Interface mutations in a minibinder designed against human BTBD19

The site on human BTB/POZ domain-containing protein 19 (BTBD19) posed a mixed chemical problem: a binder had to satisfy the backbone of an exposed strand while covering helices on which charged and hydrophobic side chains lay side by side. All structures and binding outcomes here were computed, and none was measured.

Target sequence: MEPLGLVVHGKAEPFSAALRSLVNNPRYSDVCFVVGQERQEVFAHRCLLACRCNFFQRLLGTEPGPGVPSPVVLSTVPTEAFLAVLEFLYTNSVKLYRHSVLEVLTAAVEYGLEELRELCLQFVVKVLDVDLVCEALQVAVTFGLGQLQERCVAFIEAHSQEALRTRGFLELSAAALLPLLRSDKLCVDEAELVRAARSWARVGAAVLERPVAEVAAPVVKELRLALLAPAELSALEEQNRQEPLIPVEQIVEAWKCHALRRGDEARGAPCRRRRGTLPREHHRFLDLSFK

Starting minibinder: SKIVFIRIWAWYHSPERIIRYAWEEAREYAEEGYEVWIFIYGGTEEELRRIFEALKELLEKAGLKVRIEIKDGRIWIEARE

Structure prediction before any mutation:
């Protein structure tokens, strides 16, 4: 016969506060992290890390050796983001800030902290703005966070001109830029989008130490050159001669669309308007389903 | 033992630069007695495959004990003496 019992609970806040007092506290600590580019020392407690996080269980191994624990270097995570992770692991709660949430989210993904990841995702969506959205998109694409990616793309579609002018846009990877360039819902004209793509490729060229055309190669096919007027195509050819961006073959295909008075319906994208496409006289040829 | 964890964003660098950086960091930390964990994120499938093959060869030739995987657009390296 099993004895009868009742589960009773103490107050959560004093319990959480006691554990929070151990965050980055050398008292009772048995591991020291060296964190970020500043190489900040952060003290921690193996039992709390290992029981709350399989990544740390694996990273820290079994028993600590005798003597002073060897340091664990985390060279790229910012100290603020790492302390937030520790606070969550110790107390099951954490205060999130707009300036650090993407780094906390990154750490949550890397450490396999599924609940913290979801909490960070909810917070990012709540604080999303034109100056954050491209960096958030990059994180989403990098880690395959499909729901965040959809929210970022939708936000950029609604704020296209502002978003394309941000530093975050210029720093996108080709993989993160592709979903934007494929969107029919962008509120920007194709001539402006070509200029934005060139600016993006120039920044990438400087960072990667590669020619602009090489940086642009993965994304330029998504530019819908058939939407440009003949004078705009001619100006693009001159710019392309001075600073190659777009393969000559792609420009030739746009001229063929003008000359043959037909869209490329087989590909579905090169002549299809976006929400922000400004009207041009030749667009009436592209609107007719051509047989 | 000592552990170092390094994150590399592949889309910020050419494949050649990533290979050199990851090789130099792994060797230097391993010579100091560290177990080295390197995660490389992003890049095209072709770029990641090139990086993977080059690093596997270089790290093994250096006499390091290497575990290296490529999956889902990511390279994971564990290297030690």
């Amino acid at each position: 016969m099993e004895p009868l019992g009742l589960v009773v609970h103490g107050k959560a806040e004093p319990f959480s506060a006691a554990l929070r007092s151990l965050v980055n506290n050398p008292r009772y600590s048995d591991v020291c992290f060296v964190v970020g580019q500043e190489r900040q020392e952060v003290f921690a407690h193996r039992c709390l890390l290992a029981c709350r996080c399989n990544f740390f269980q694996r990273l820290l191994g079994t028993e600590p050796g005798p003597g002073v624990p060897s340091p664990v270097v985390l060279s790229t995570v910012p100290t603020e983001a790492f302390l937030a992770v520790l606070e969550f692991l110790y107390t099951n709660s954490v205060k999130l800030y707009r300036h650090s949430v993407l780094e906390v989210l990154t750490a949550a993904v890397e450490y396999g902290l599924e609940e913290l990841r979801e909490l960070c995702l909810q917070f990012v969506v709540k604080v999303l703005d034109v100056d954050l959205v491209c960096e958030a998109l990059q994180v989403a694409v990098t880690f395959g966070l499909g729901q965040l990616q959809e929210r970022c793309v939708a936000f950029i579609e609604a704020h296209s001109q502002e978003a394309l002018r941000t530093r975050g846009f210029l720093e996108l990877s080709a993989a993160a830029l592709l979903p934007l360039l494929r969107s029919d819902k962008l509120c920007v004209d194709e001539a402006e989008l070509v200029r934005a793509a060139r600016s993006w490729a120039r920044v990438g060229a400087a960072v990667l130490e590669r020619p602009v055309a090489e940086v642009a190669a993965p994304v330029v096919k998504e530019l819908r050159l058939a939407l440009l007027a003949p004078a705009e195509l001619s100006a693009l050819e001159e710019q392309n001669r001075q600073e190659p961006l777009i393969p000559v073959e792609q420009i030739v295909e746009a001229w063929k669309c003008h000359a043959l008075r037909r869209g490329d319906e087989a590909r579905g994208a090169p002549c299809r308007r976006r929400r922000g496409t400004l009207p041009r006289e030749h667009h009436r040829f592209l609107d007719l389903s051509f047989k | 033992s000592k552990i170092v964890f390094i994150r590399i964003w592949a889309w910020y660098h050419s494949p050649e630069r990533i290979i050199r950086y990851a090789w130099e960091e792994a060797r230097e930390y391993a010579e100091e007695g560290y177990e080295v964990w390197i995660f490389i994120y992003g890049g095209t499938e072709e770029e990641l495959r090139r990086i993977f093959e080059a690093l596997k060869e270089l790290l093994e030739k250096a006499g390091l004990k290497v575990r290296i995987e490529i999956k889902d657009g990511r390279i994971w390296i564990e290297a030690r003496e």

In the 81-residue starting design, Ile3 and Phe5 of the first strand paired with the backbone of target Val73 and Ser75. Binder Arg7 met target Glu103 and Glu110, while binder Trp9, Trp11 and Tyr41 lay around target Thr142 and Phe143. Each step mutated the current lead, the best design up to that point.

1. Under Y12M/F39M/R74T, predicted binding was greatly improved. In a binder loop, Tyr12 had grazed target Glu171, Val207 and Leu208, whereas methionine grazed only Val207. On the binder's second strand, residue 39 lost a marginal contact with target Glu110, and on the fourth, residue 74 gave up a hydrogen bond to the backbone of target Phe143. Elsewhere, binder Lys2 settled against target Pro71, and binder Arg7 gained a hydrogen bond to target Thr76. The first strand may have seated better, but no single mutation could be credited. This design became the current lead.

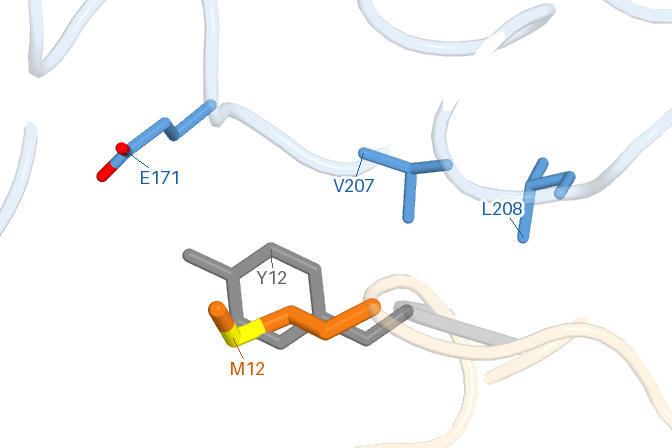
Y12M is shown with the old side chain in gray, the new one in orange, and target Glu171, Val207 and Leu208 in blue. In every panel, a dashed line is a polar contact in that particular model; some don't hold up in repeat predictions, and the text doesn't count them.

2. The computed effect of W9F/A10Y/H13Y was unfavorable for binding. On the binder's first strand, Trp9 had spanned target Thr106 and Phe143; the smaller phenylalanine lay against Thr142 and Phe143 instead. In the binder loop, residue 10 still made no stable contact and residue 13 still brushed target Val207 and Leu208. Despite some new packing nearby, binder Arg7 lost target Thr76 and binder Phe5 lost target Glu110, suggesting a shifted strand. The mutations were discarded.

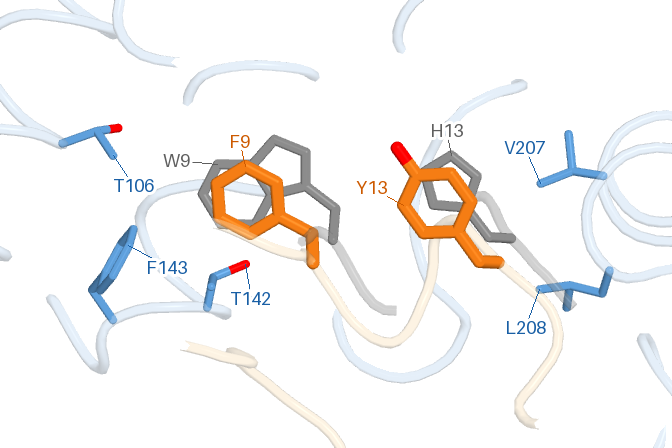
W9F/H13Y is shown with target Thr106, Thr142, Phe143, Val207 and Leu208.

3. F5K/Y29D/Y34H appeared severely detrimental to predicted binding. Binder Phe5 had rested against target Phe55, Leu74 and Glu110. Tyr29, in the binder's first helix, had hydrogen-bonded to target Arg39, and binder loop residue Tyr34 had covered target Val73. The variant could not be placed reliably on the target and was dropped. Putting a charge into the largely hydrophobic surroundings of position 5 was a plausible cause, although that mutation was not isolated.

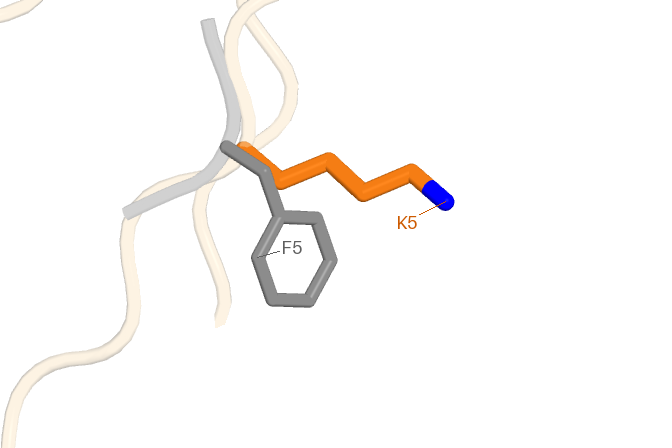
F5K is shown with the old binder overlaid on the new pose and no target residue close enough to draw.

4. R7M/M12R/M39R was predicted to make a much looser binder than the current lead. Binder Met7 stayed against target Thr76 and Glu110 but could not replace arginine's salt bridges to target Glu103 and Glu110. Binder Arg39 formed its own bridge to Glu110, and binder residue 12 still only skimmed target Val207. A positive charge on the neighboring strand seemed a poor substitute for one at position 7. The lead was unchanged.

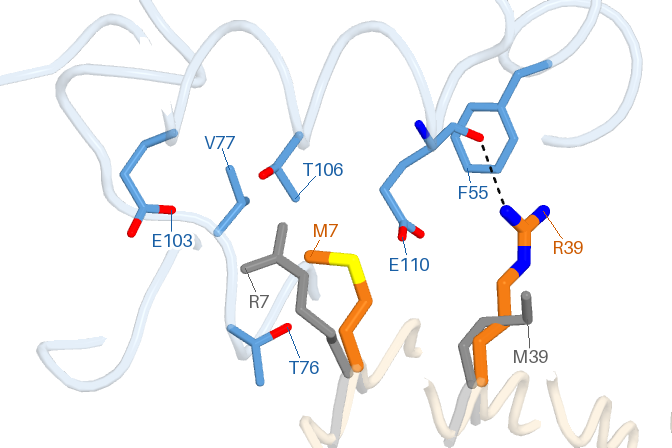
R7M/M39R is shown with target residues including Thr76, Glu103 and Glu110.

5. Modelled binding under M12R/Y21R/E35I/M39F was slightly improved. Binder Arg12 brushed target Val207 and Leu208, and Arg21, in the binder's first helix, just reached target Thr76. Binder strand positions 35 and 39 had no lasting contact before or after. A new hydrogen bond from binder Arg7 to the backbone of target Thr76 may have contributed. All four mutations were carried forward, and the result made M12R an unlikely cause of the loss in step 4.

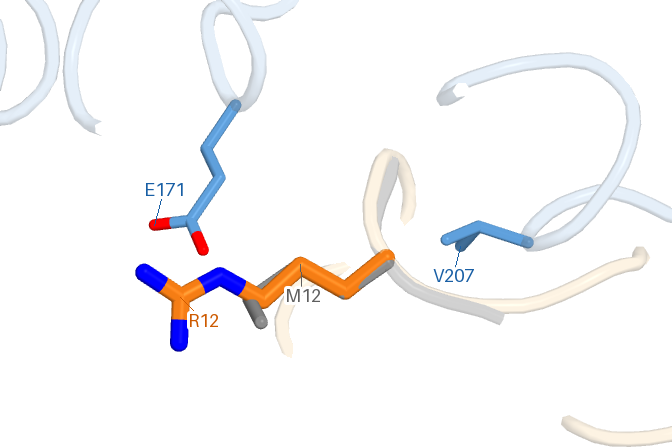
M12R is shown with target Glu171 and Val207.

6. The computed effect of Y29W was roughly neutral for binding. This binder helix residue exchanged a hydrogen bond to target Arg39 for packing against target Val73, while binder Tyr34 gained contact with target Pro71. The added nonpolar contact may have offset the lost polar one. The lead kept Tyr29.

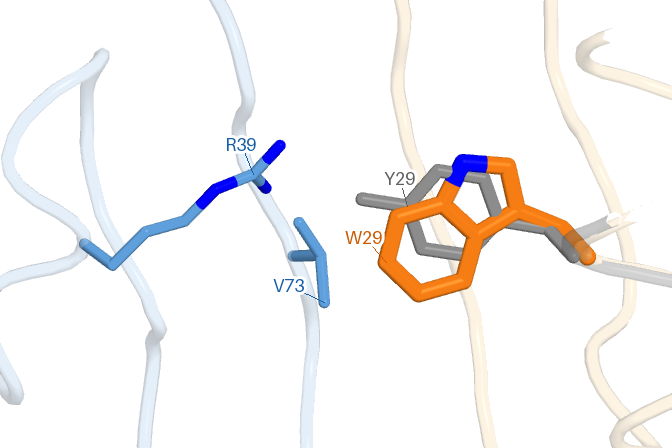
Y29W is shown with target Arg39 and Val73.

7. W11A appeared strongly detrimental to modelled binding. The indole of binder Trp11 had lain across target Gln138, Thr142 and Ser173. Alanine made only glancing contact with target Thr142 and Phe143, and the binder adopted a different pose. As the sole mutation, it suggested that this large loop side chain helped fix the binder's orientation. Trp11 was retained.

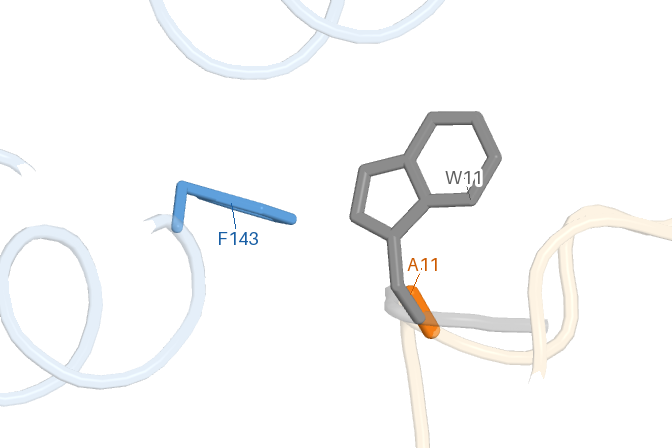
W11A is shown near target Phe143, with the old binder overlaid on the new pose.

8. A10L/R21Y/I35E was expected to give a slightly looser binder than the current lead. Binder Leu10 merely grazed target Leu208, as alanine had. Binder residue 21 lost its faint contact with target Thr76, and binder residue 35 stayed off the interface. These contacts did not explain the decline, and the mutations were not kept.

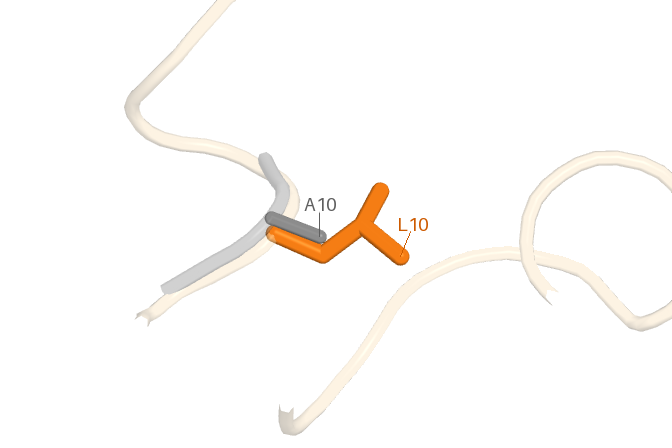
A10L is shown with no target residue close enough to draw.

9. Predicted binding under R21F/E25Q/I35E was essentially preserved. None of the new side chains, on the binder's first helix and second strand, held a stable target contact. Gains elsewhere, including a hydrogen bond from binder Trp11 to the backbone of target Glu171, may have balanced losses such as the packing of binder Trp37 against target Phe55. The current lead stood.

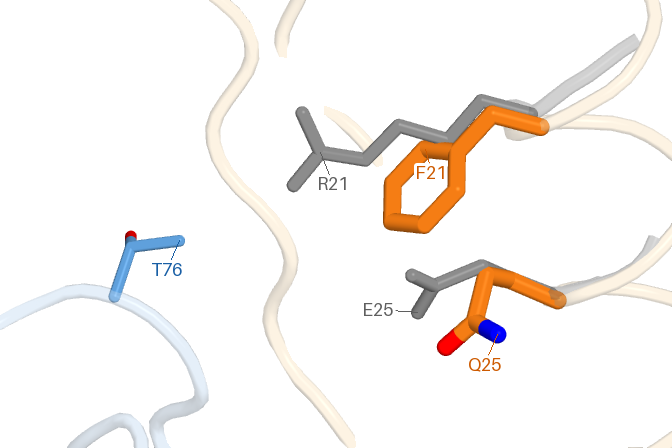
R21F/E25Q is shown with target Thr76.

10. The modelled effect of E47M was about neutral for binding. In the binder's second helix, Glu47 had formed a salt bridge with target Arg210, whereas methionine only skimmed target Leu208. Meanwhile, binder Ser14 gained packing against target Glu209. The bridge seemed to offer little net benefit, as is common when ion pairs compete with water. The mutation was not adopted at this step.

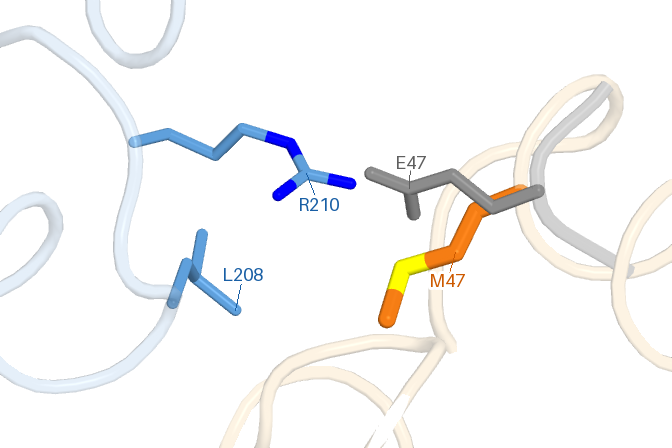
E47M is shown with target Leu208 and Arg210.

11. R21Y/E47M appeared slightly beneficial to predicted binding. Binder residue 47 again traded target Arg210 for a light touch on Leu208, and binder Ser14 again met target Glu209. Restoring binder Tyr21 removed a marginal contact with target Thr76. Comparison with step 10 suggested that tyrosine helped a little in this background, though no direct contact accounted for it. Both mutations entered the lead.

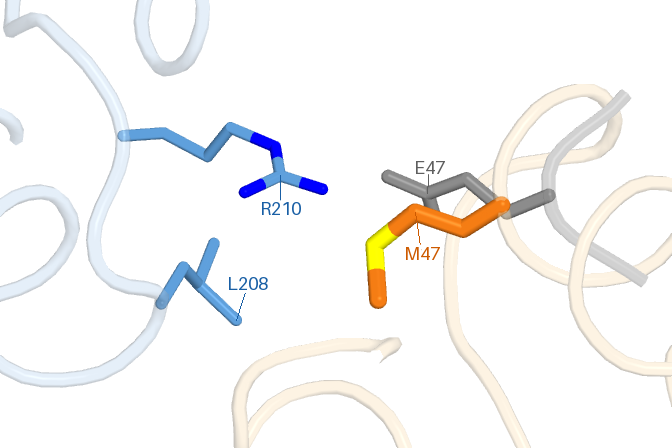
E47M is shown beside target Leu208 and Arg210.

12. H13W/I35E/M47E was predicted to make a looser binder than the current lead. Despite its size, binder Trp13 brushed only target Leu208, where histidine had also reached Val207. Neither new glutamate engaged the target steadily. Binder Ser14 lost its packing against target Leu208 and Glu209 and its hydrogen bond to the latter. A disturbed loop was thus a possible cause, although the responsible mutation was unclear. The variant was discarded.

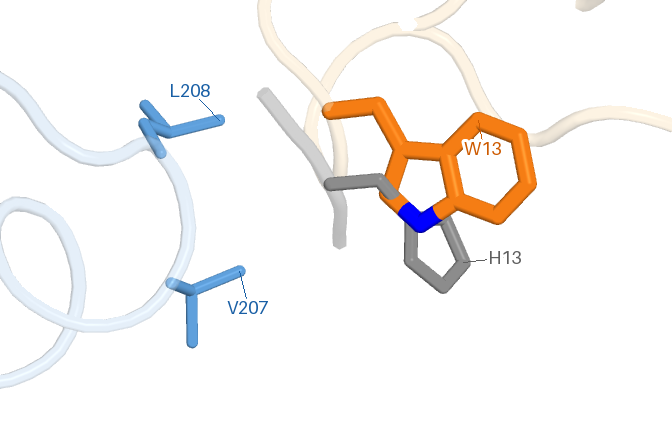
H13W is shown with target Val207 and Leu208.

13. Under K2Y/I35E/M47Y, computed binding was impaired. Binder Lys2 had rested on target Pro71; tyrosine spread over target Pro64 and Pro69 through Val72 and hydrogen-bonded to target Arg46. Binder Tyr47 engaged target Leu208 and Glu214, while binder Glu35 had no steady partner. However, binder Ile3 lost its backbone pairing with target Val73, and binder Ser14 its hydrogen bond to target Glu209. The bulky rings may have gained contact at the expense of existing hydrogen bonds. The lead was unchanged.

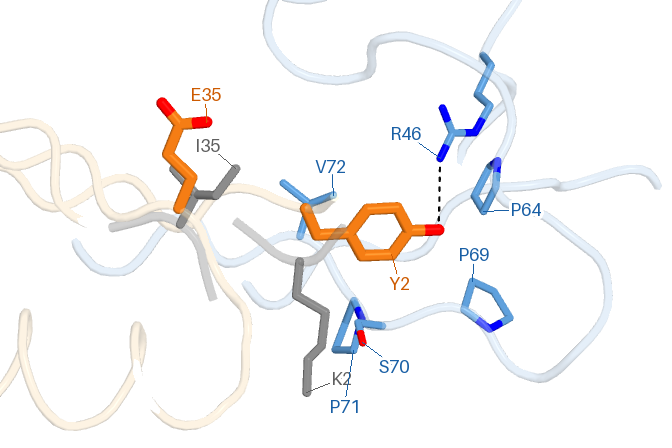
K2Y/I35E is shown with target Arg46, Pro64, Pro69, Ser70, Pro71 and Val72.

14. The predicted effect of K2T/R12K was favorable for binding. Binder Thr2 lay against target Ser70 and Val72 in place of Pro71, whose backbone now accepted a hydrogen bond from binder Tyr34. Binder residue 12 kept its charge and its faint contact with target Val207. Compact, β-branched threonine suits a strand and may have fitted this edge better, but the two mutations were not separated. Both were carried forward.

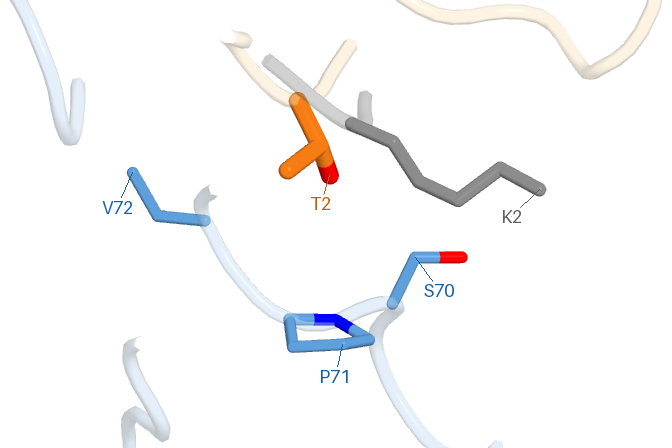
K2T is shown with target Ser70, Pro71 and Val72.

15. R7F appeared severely detrimental to computed binding. Binder Arg7 had bridged target Glu103 and Glu110, and with phenylalanine there, no dependable binding mode emerged. Together with step 4, this implied that hydrophobic bulk could not replace a positive charge facing these carboxylates. Arg7 was retained.

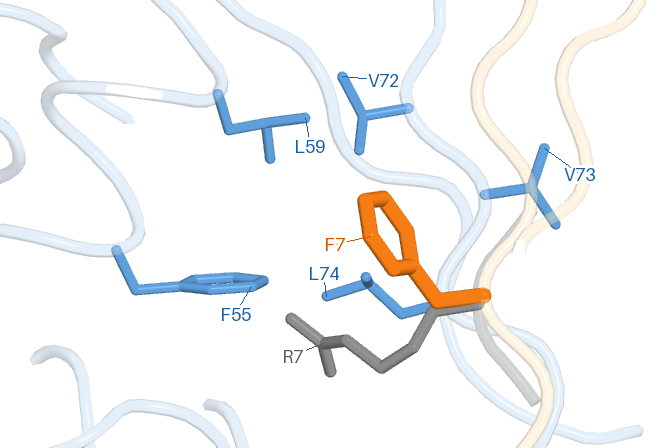
R7F is shown with target Phe55, Leu59, Val72, Val73 and Leu74, with the old binder overlaid on the new pose.

16. T2K/I35Y/M47E was expected to yield a looser binder than the current lead. Binder Lys2 only grazed target Ser70 and Pro71, giving up threonine's closer fit, and binder Tyr35 scarcely reached target Thr62. Binder Glu47 regained its salt bridge to target Arg210, but binder Pro15 lost contact with that arginine, and binder Phe5 with target Phe55. The result was consistent with a preference for threonine at position 2, without isolating it. The mutations were dropped.

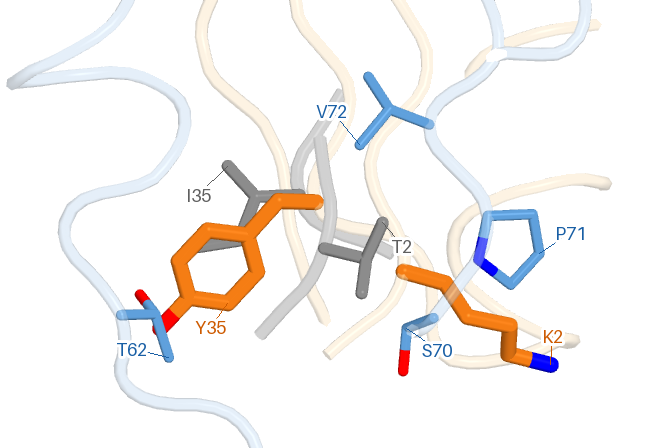
T2K/I35Y is shown with target Thr62, Ser70, Pro71 and Val72.

17. Modelled binding under Y41T was impaired. From the binder's second strand, Tyr41 had hydrogen-bonded to target Glu110 while lying against it, Thr142 and Phe143. Threonine kept only a faint contact with target Thr142, and binder Arg7 lost its salt bridge to target Glu103. A hydroxyl apparently did not suffice without the ring's reach and surface. Tyr41 was kept.

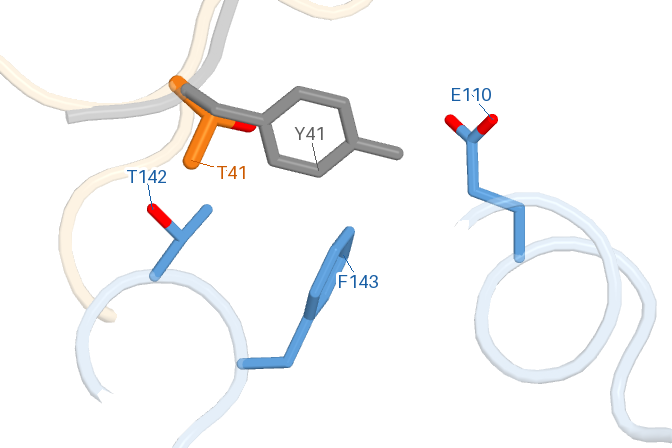
Y41T is shown with target Glu110, Thr142 and Phe143.

The best design overall came from step 14 and differed from the start by K2T/Y12K/E35I/E47M/R74T. It was predicted to bind far better than the starting design, with a confidently modelled interface.

Final sequence: STIVFIRIWAWKHSPERIIRYAWEEAREYAEEGYIVWIFIYGGTEEMLRRIFEALKELLEKAGLKVRIEIKDGTIWIEARE

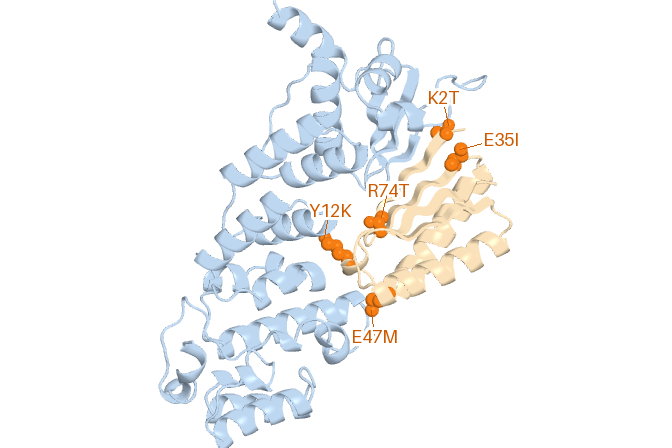
The whole final complex is shown with the target in pale blue, the binder in pale orange, and the side chains that differ from the start as orange spheres.

For this target, the predictions favored a binder strand paired with the backbone of target Val73 and Ser75, with hydrophobic side chains at binder positions 3 and 5 facing target Phe55, Leu59 and Leu74. The clearest side-chain preferences were binder Arg7 against target Glu103 and Glu110, a large aromatic at binder position 11 over target Gln138, Thr142 and Ser173, and binder Tyr41 spanning target Glu110 and Phe143. Combined mutations gave weaker support to binder Thr2 and Trp9, and to keeping binder Ser14 against target Val207 through Glu209.

The predictions disfavored nonpolar replacements for binder Arg7, small residues at binder positions 11 and 41, and probably a charge at position 5. Variants with larger aromatics at binder positions 2 or 13 also fared worse, though always alongside other mutations. The predicted gains came from peripheral changes that left the central side chains and strand pairing intact.